The target is the gamma-glutamylcyclotransferase family protein YtfP: MRIFVYGSLRTKQGNSHWMTNALLLGEYSIDNYQLYSLGHYPGAVPGNGTVHGEVYRIDNATLAELDALRTRGGEYARQLIQTPYGSAWMYVYQRPVEGLTLIESGNWLDRDQY

The starting binder is an antibody Fv: VH: QVQLQESGPGLVKPSETLSLTCTVSGFSVSGNELHWVRQAPGKGLEWLGVIYPRGYTEYNTPFTSRLTISVDTSKNQFSLKLSSVTAADTAVYYCARAQTDAFDHWGQGTLVTVSS VL: EIVLTQSPDFQSVTPKEKVTITCRASQSVYDILHWYQQKPDQSPKLLIKHASELESGIPSRFSGSGSGTDFTLTINSLEAEDAATYYCQQSYDYPPTFGQGTKLEIK

Co-folded model of the target and the binder:
Amino acid sequence: MRIFVYGSLRTKQGNSHWMTNALLLGEYSIDNYQLYSLGHYPGAVPGNGTVHGEVYRIDNATLAELDALRTRGGEYARQLIQTPYGSAWMYVYQRPVEGLTLIESGNWLDRDQY
Amino acid sequence: QVQLQESGPGLVKPSETLSLTCTVSGFSVSGNELHWVRQAPGKGLEWLGVIYPRGYTEYNTPFTSRLTISVDTSKNQFSLKLSSVTAADTAVYYCARAQTDAFDHWGQGTLVTVSS
Amino acid sequence: EIVLTQSPDFQSVTPKEKVTITCRASQSVYDILHWYQQKPDQSPKLLIKHASELESGIPSRFSGSGSGTDFTLTINSLEAEDAATYYCQQSYDYPPTFGQGTKLEIK
Repeated sequence: MRIFVYGSLRTKQGNSHWMTNALLLGEYSIDNYQLYSLGHYPGAVPGNGTVHGEVYRIDNATLAELDALRTRGGEYARQLIQTPYGSAWMYVYQRPVEGLTLIESGNWLDRDQY
Repeated sequence: QVQLQESGPGLVKPSETLSLTCTVSGFSVSGNELHWVRQAPGKGLEWLGVIYPRGYTEYNTPFTSRLTISVDTSKNQFSLKLSSVTAADTAVYYCARAQTDAFDHWGQGTLVTVSS
Repeated sequence: EIVLTQSPDFQSVTPKEKVTITCRASQSVYDILHWYQQKPDQSPKLLIKHASELESGIPSRFSGSGSGTDFTLTINSLEAEDAATYYCQQSYDYPPTFGQGTKLEIK
């Protein structure tokens, strides 16, 4: 299966080591999502914006590890999205975003500018 | 117009290498997900492998030791080599493009017979 | 790997009748299930993608439904040119796999 990552799992980001055995298929920007900062990592929610990320081919073991990292306490849930590389899982933030910093560019790499 | 067309020898001797080329028009082999699928006479469809937009390959498990998929961007072609063939490799071979998970365009297919 | 089982293997049908073909996956493929038509001596042709999305240029008498493990291809008011073999295919997990096929013939 495939996964779309838009935060710390991306190439050369703080958690990219989880993706060591994955195949980078390419870059993708998803419309109708907005990106918020949670501090050390981002959350994407439905909204009027665009979120930039990367699509990887992964195995089931990697998906299970990412689920353990991302879905505890209901903070994120996986959704299937369509990409030019095929359908991919995306971790969508489930909590309210009031008071969080909006990353207007939709790119986690720009977070220090906000 | 998106088109794919297979070419290569229709007869291959046992133990030799089956070699096919898919010529593509209407899109570039660069940046596209390109597959090989085969169909033995009177049988169903069997996925062989893929070359991804960035040049990585992935092969169906039974073929990992015998199959090579490669691309030639200057000719807008991609190819299949299957080594050490037997009669079980007799099939119609298709090249196909995947878009959003589905195989949206297929070549016409080429029959390869493995026989002495 | 994910096994797709189609039913029936073969069906002889009368024009203008409704035809239903089923595909069952050995595990959930969500909606990442596609349908192809293959006429004799021709390559497969994509009909339906993502369980229910009709491919451009395909007649509206074709429709698809289902999610998870159970999927259906429906042909409303069968036409003579619909005599073919039909395959379901999943691309949720690797390797992509096909059903064994359902052959439709005209009575």

The site spans target strands bearing Met1, Arg2, Leu23 to Leu25, Arg57, Leu80, Ser87 and Trp89, together with the loop from Thr83 to Gly86. The heavy chain (HC) covers Leu23 to Leu25 and the loop, the light chain (LC) covers Met1, Leu80 and Trp89, and both reach the arginines. Binder residues carry an HC or LC prefix, and unprefixed residues belong to the target. Numbering is sequential along each chain and follows no antibody scheme.

All structures and all gains or losses in binding are computational predictions, untested by experiment. Each variant is made from and compared with the template, the best design up to that point.

## Variant 1

HC Asp101Ser changes a CDR-H3 residue that forms a salt bridge with Arg2, rests against Gly86 and Ser87, and hydrogen-bonds to the backbone and side chain of Ser87. The change is predicted to weaken binding greatly, and no reliable binding mode emerges. Serine is shorter and uncharged, so it probably cannot link Arg2 and Ser87 as the carboxylate does.

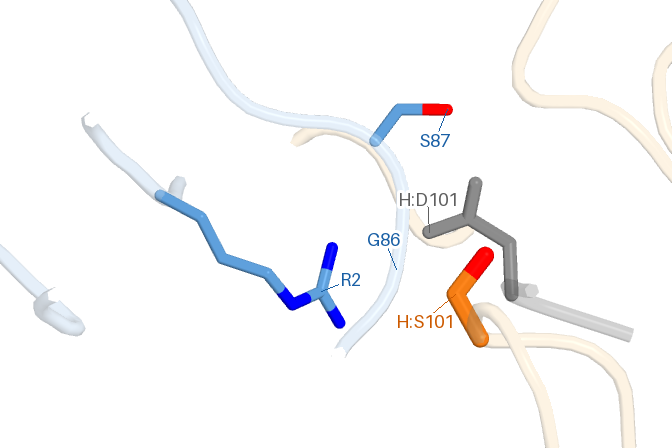
HC Asp101Ser is shown with the old side chain in gray, the new one in orange, and target Arg2, Gly86 and Ser87 in blue. Throughout, dashed lines are the polar contacts of just the one model drawn; a bond that most other predictions lack is treated as absent in the text.

## Variant 2

LC Ile32Leu alters a CDR-L1 side chain that lies against Leu80 and Ser87. This variant scores far below the template and cannot be placed on the target with confidence. Leucine and isoleucine are isomers, which suggests that the position is sensitive to where the side chain branches.

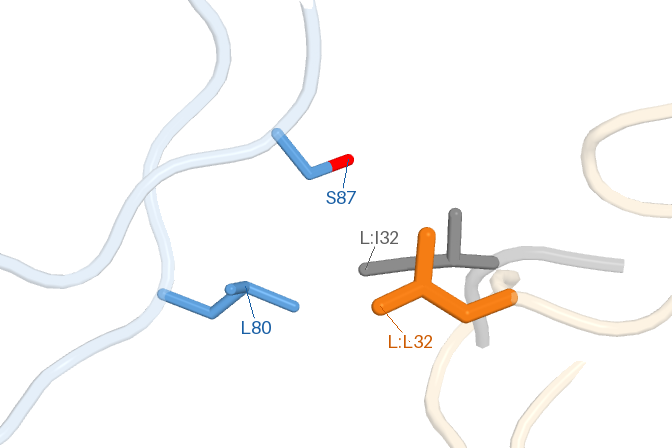
LC Ile32Leu is shown beside target Leu80 and Ser87.

## Variant 3

The changes are HC Glu58Asp + HC Thr100Trp + LC Tyr94Thr. In the template, HC Glu58 lies against Arg57 and pairs with its charge, HC Thr100 only grazes Thr83, Pro84 and Gly86, and LC Tyr94 contacts Arg57 and hydrogen-bonds to Arg2. The combination is predicted to stabilize the complex and becomes the template.

HC Trp100 now spreads across Tyr28, Gln82, Thr83 and Pro84 and makes a main-chain hydrogen bond with the Pro84 backbone. HC Asp58 keeps the salt bridge, while LC Thr94 loses the bond to Arg2 and scarcely reaches Arg57. Nearby, the LC Ser91 backbone gains a hydrogen bond to Arg2. The broad indole contact is a plausible source of the gain, although this variant does not separate the three changes.

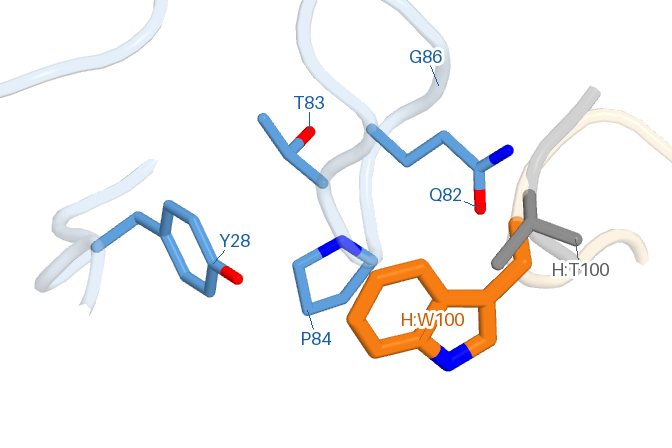
HC Thr100Trp is shown with target Tyr28, Gln82, Thr83, Pro84 and Gly86.

## Variant 4

HC Trp100Gly removes the side chain covering Tyr28, Gln82, Thr83 and Pro84. The change is predicted to be strongly deleterious. Glycine merely brushes the Thr83 to Gly86 loop, and packing is also lost between HC Arg54 and Leu24 and between HC Asp101 and Ser87. The indole therefore appears both to bury surface and to steady other contacts.

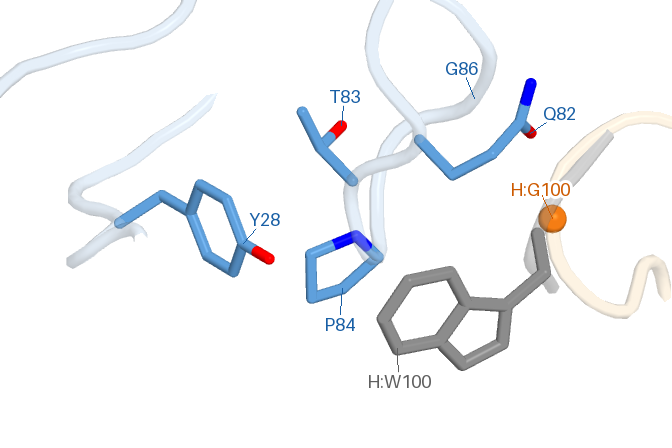
HC Trp100Gly is shown with target Tyr28, Gln82, Thr83, Pro84 and Gly86.

## Variant 5

HC Trp100Gln puts a flexible amide in place of the ring that lies over Tyr28 and Gln82 to Pro84. The variant scores far below the template, with no dependable model of the complex. Taken with the glycine result, this suggests that the patch needs a broad, largely nonpolar face.

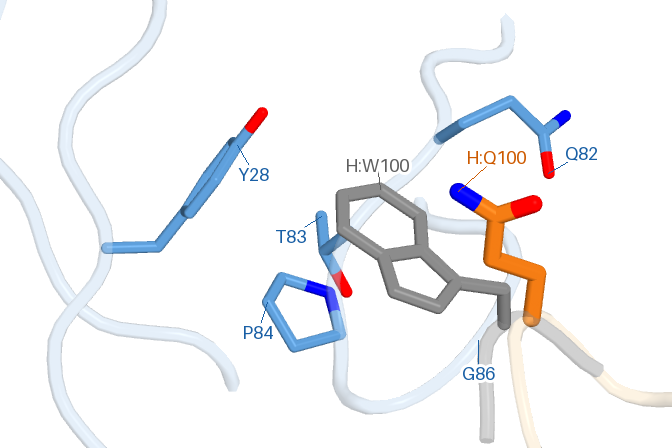
HC Trp100Gln is shown near target Tyr28, Gln82, Thr83 and Pro84.

## Variant 6

HC Asp58Ser + HC Asp101Pro + LC Ile32Val replaces the acids paired with Arg57 and Arg2 and shortens the side chain touching Leu80 and Ser87. Together the changes are predicted to destabilize the complex severely, and the binder's placement is uncertain. Loss of both carboxylates is a likely cause, and proline may also distort CDR-H3, but no individual effect can be assigned.

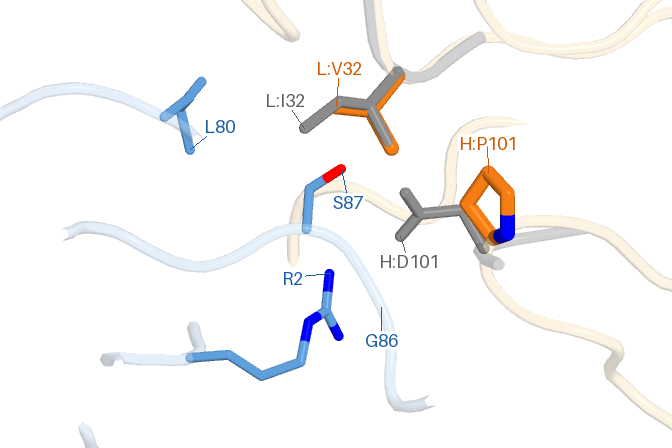
HC Asp101Pro and LC Ile32Val are overlaid on the template's pose, with target Arg2, Leu80, Gly86 and Ser87.

## Variant 7

This variant carries HC Asp101Glu + LC Ile32Phe + LC Tyr92Gln. HC Asp101 engages Arg2, Gly86 and Ser87, LC Ile32 meets Leu80 and Ser87, and LC Tyr92 sits against Met1 and Trp89, hydrogen-bonding to the latter. Binding is predicted to weaken sharply, and no trustworthy arrangement is found. The charge at HC 101 is retained, so crowding around Ser87 by larger side chains, or loss of the aromatic contact with Trp89, may be responsible.

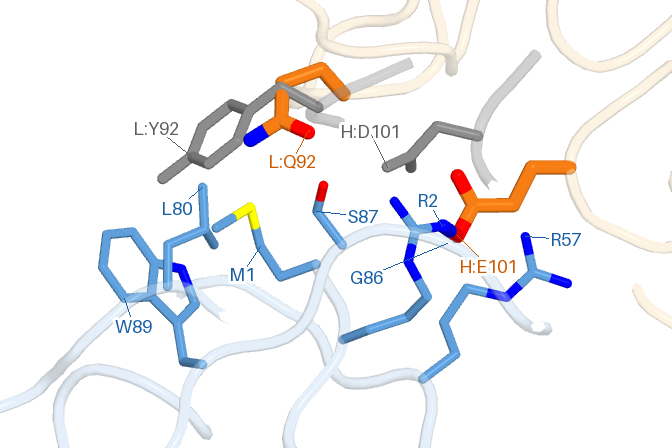
LC Tyr92Gln and HC Asp101Glu are shown with target Met1, Arg2, Arg57, Leu80, Gly86, Ser87 and Trp89.

## Variant 8

LC Ile32Leu is now made in the template from variant 3, where the isoleucine still contacts Leu80 and Ser87. It scores below that template. Leucine keeps Ser87 but not Leu80, and the hydrogen bonds from LC Tyr92 to Trp89 and from LC Asp93 to the Met1 backbone disappear. Moving the branch point outward may displace the neighboring CDR-L3.

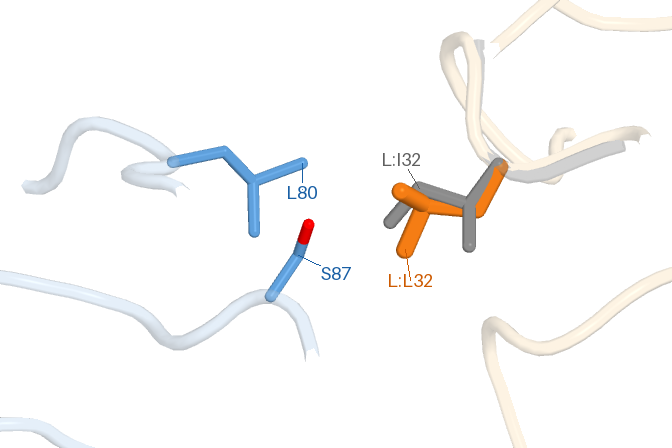
LC Ile32Leu is shown with target Leu80 and Ser87.

## Variant 9

HC Tyr52Ile exchanges a CDR-H2 ring resting on Leu25 for an aliphatic group. The change is predicted to be highly deleterious and leaves the binding mode unresolved. Hydrophobicity alone seems insufficient here, perhaps because the contact depends on the reach and flatness of the ring.

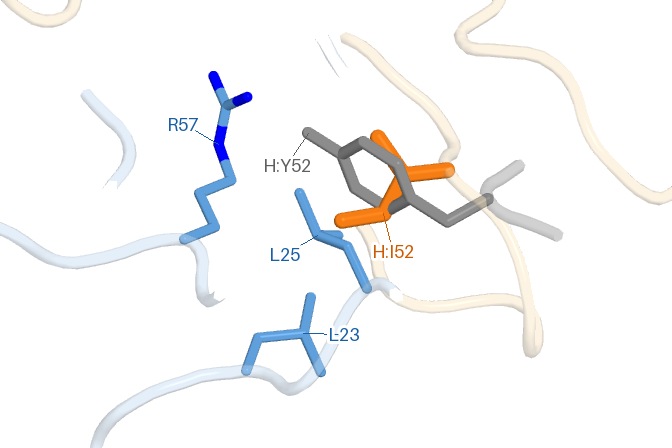
HC Tyr52Ile is shown with target Leu23, Leu25 and Arg57.

## Variant 10

HC Arg54Asp reverses the charge of a CDR-H2 residue lying along Leu24 and Leu25. The variant scores far below the template, and its contacts cannot be modelled reliably. Arginine probably offers the leucines its aliphatic stem, whereas aspartate would hold a charge close to a nonpolar surface.

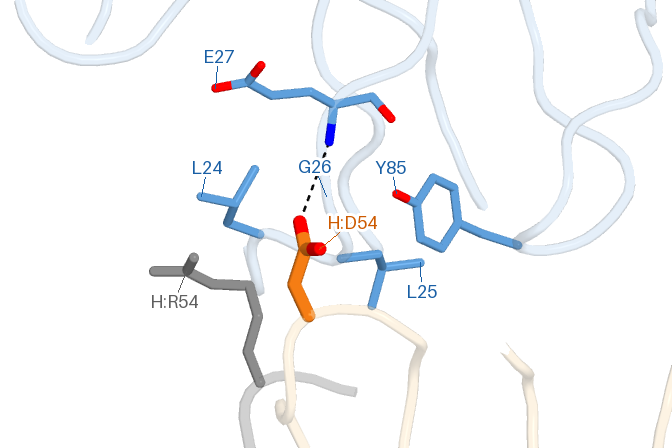
HC Arg54Asp is shown with target Leu24, Leu25, Gly26, Glu27 and Tyr85.

## Variant 11

LC Asp93Gly removes a CDR-L3 side chain that hydrogen-bonds to the Met1 backbone. The change is predicted to weaken binding. Glycine makes no persistent target contact, HC Pro53 and HC Trp100 lose their respective packing with Tyr85 and Tyr28, and LC Tyr92 loses its hydrogen bond to Trp89. The aspartate may help fix the orientation of the Fv, although added loop flexibility could also contribute.

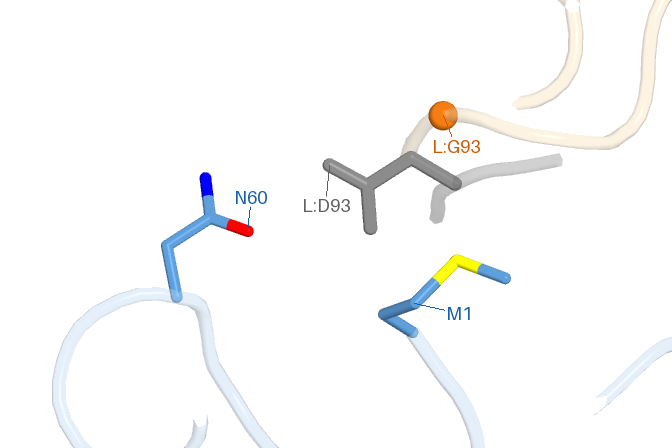
LC Asp93Gly is shown with target Met1 and Asn60.

## Variant 12

LC Ile32Val trims one carbon from the side chain contacting Leu80 and Ser87. This change is predicted to be beneficial and is carried into the template. Valine retains Ser87 and gives up Leu80, so the contacts alone do not explain the gain. Leucine also loses Leu80, with the opposite outcome, which suggests that a compact, β-branched shape matters more than that contact.

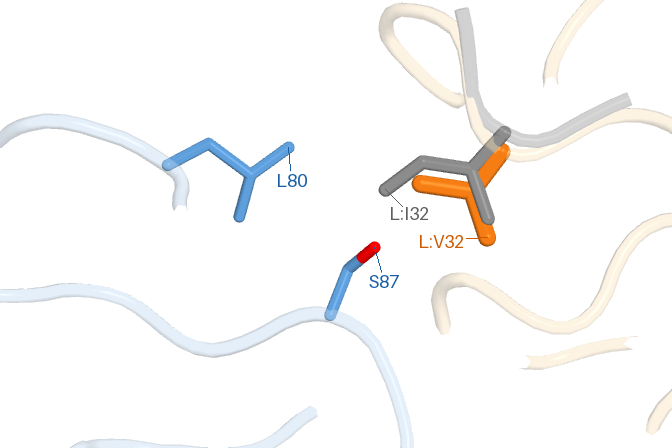
LC Ile32Val is shown beside target Leu80 and Ser87.

## Variant 13

LC Tyr92Val replaces a residue that packs against and hydrogen-bonds to Trp89, while its backbone bonds to Arg2. The change is predicted to destabilize the complex greatly. Valine contacts only Met1. Elsewhere, HC Tyr52 gains a hydrogen bond to Arg57 and HC Arg54 loses its packing with Leu25. Valine is probably too short to reach Trp89, and it has no hydroxyl to offer.

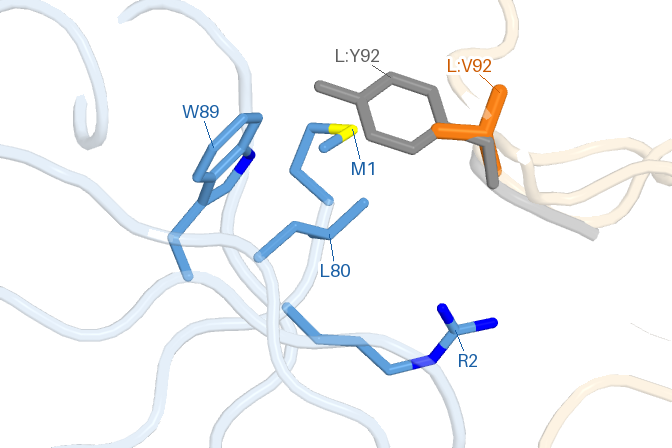
LC Tyr92Val is shown with target Met1, Arg2, Leu80 and Trp89.

## Variant 14

HC Asp58Glu + HC Trp100Ser + LC Val32Ile alters the partner of Arg57, the ring over Tyr28 and Gln82 to Pro84, and a contact with Ser87. The result scores far below the template.

HC Glu58 and LC Ile32 recover their starting contacts, while HC Ser100 only skims Thr83, Pro84 and Gly86. HC Tyr52 gains a hydrogen bond to Arg57, but those from LC Glu53 to Gln82 and from the LC Ser91 and LC Tyr92 backbones to Arg2 are lost. Variants 4 and 5 point to the missing indole as a major cause, and variant 12 suggests that isoleucine adds to the cost.

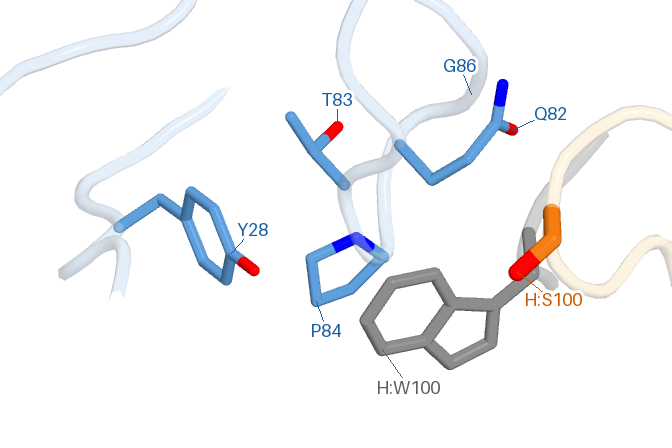
HC Trp100Ser is shown with target Tyr28, Gln82, Thr83, Pro84 and Gly86.

## Variant 15

In HC Asp58Asn + HC Trp100Ser + LC Glu53Lys, the outgoing residues respectively pair with Arg57, cover Tyr28 and Gln82 to Pro84, and hydrogen-bond to Gln82. The set is predicted to be strongly deleterious, and no well-defined complex results. Losing the indole, neutralizing the partner of Arg57 and reversing a charge beside Gln82 could each contribute.

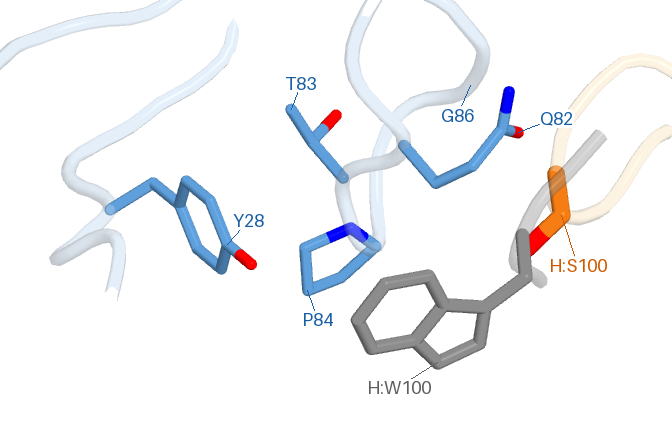
HC Trp100Ser is shown near target Tyr28, Gln82, Thr83 and Pro84.

## Variant 16

HC Arg54Leu places a neutral side chain where arginine lies along Leu24 and Leu25. The change is predicted to strengthen binding and is retained. Leucine contacts the same residues, probably matching their nonpolar surface without the cost of partly burying a charge. This reading also fits the result for aspartate in variant 10.

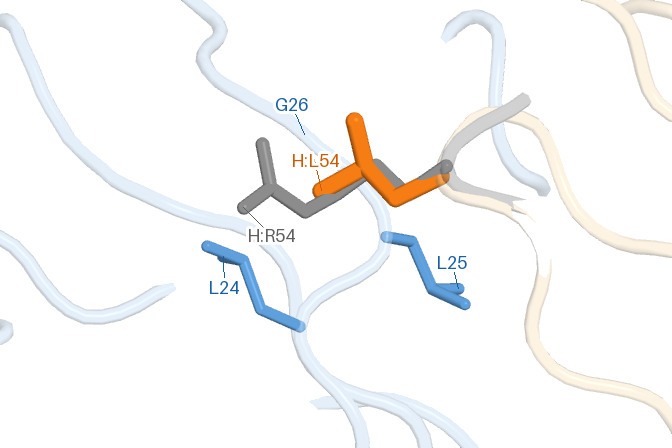
HC Arg54Leu is shown with target Leu24, Leu25 and Gly26.

## Final design

The best design is variant 16, which carries HC Arg54Leu + HC Glu58Asp + HC Thr100Trp + LC Ile32Val + LC Tyr94Thr. It scores far above the starting Fv, and its interface is modelled with confidence.

Its sequence is: VH: QVQLQESGPGLVKPSETLSLTCTVSGFSVSGNELHWVRQAPGKGLEWLGVIYPLGYTDYNTPFTSRLTISVDTSKNQFSLKLSSVTAADTAVYYCARAQWDAFDHWGQGTLVTVSS VL: EIVLTQSPDFQSVTPKEKVTITCRASQSVYDVLHWYQQKPDQSPKLLIKHASELESGIPSRFSGSGSGTDFTLTINSLEAEDAATYYCQQSYDTPPTFGQGTKLEIK

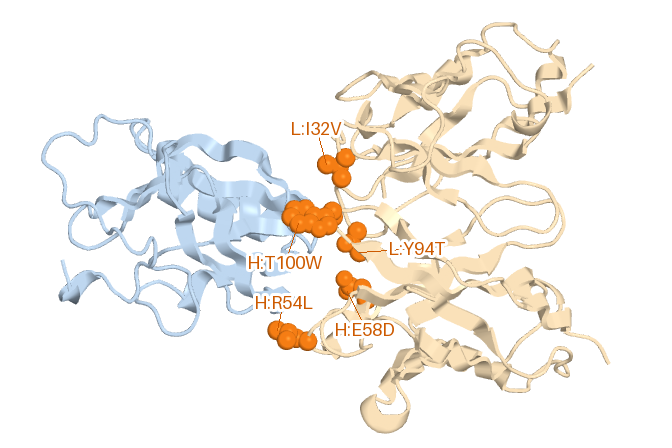
The whole final complex is shown with the target in pale blue, the binder in pale orange and the side chains that differ from the start as orange spheres.

## What the target favors

In CDR-H3, the predictions favor tryptophan at HC 100 to cover Tyr28 and Gln82 to Pro84, and aspartate at HC 101 to link Arg2 with Ser87. In CDR-H2, they favor tyrosine at HC 52 and a nonpolar residue such as leucine at HC 54, facing the target leucines. An acid at HC 58 pairs with Arg57 in every template, although that position is never changed alone.

On the light chain, the predictions favor a small β-branched residue at LC 32 against Ser87, tyrosine at LC 92 against Trp89, and aspartate at LC 93 for the Met1 backbone. The final model also places LC Tyr30 on Leu80 and Trp89, and LC His50 and LC Glu53 at Gln82, but their individual contributions are untested.

The changes predicted to weaken binding, and so to be avoided, are glycine or smaller polar residues at HC 100, serine at HC 101, aspartate at HC 54, leucine at LC 32, glycine at LC 93, and branched aliphatic replacements for HC Tyr52 or LC Tyr92.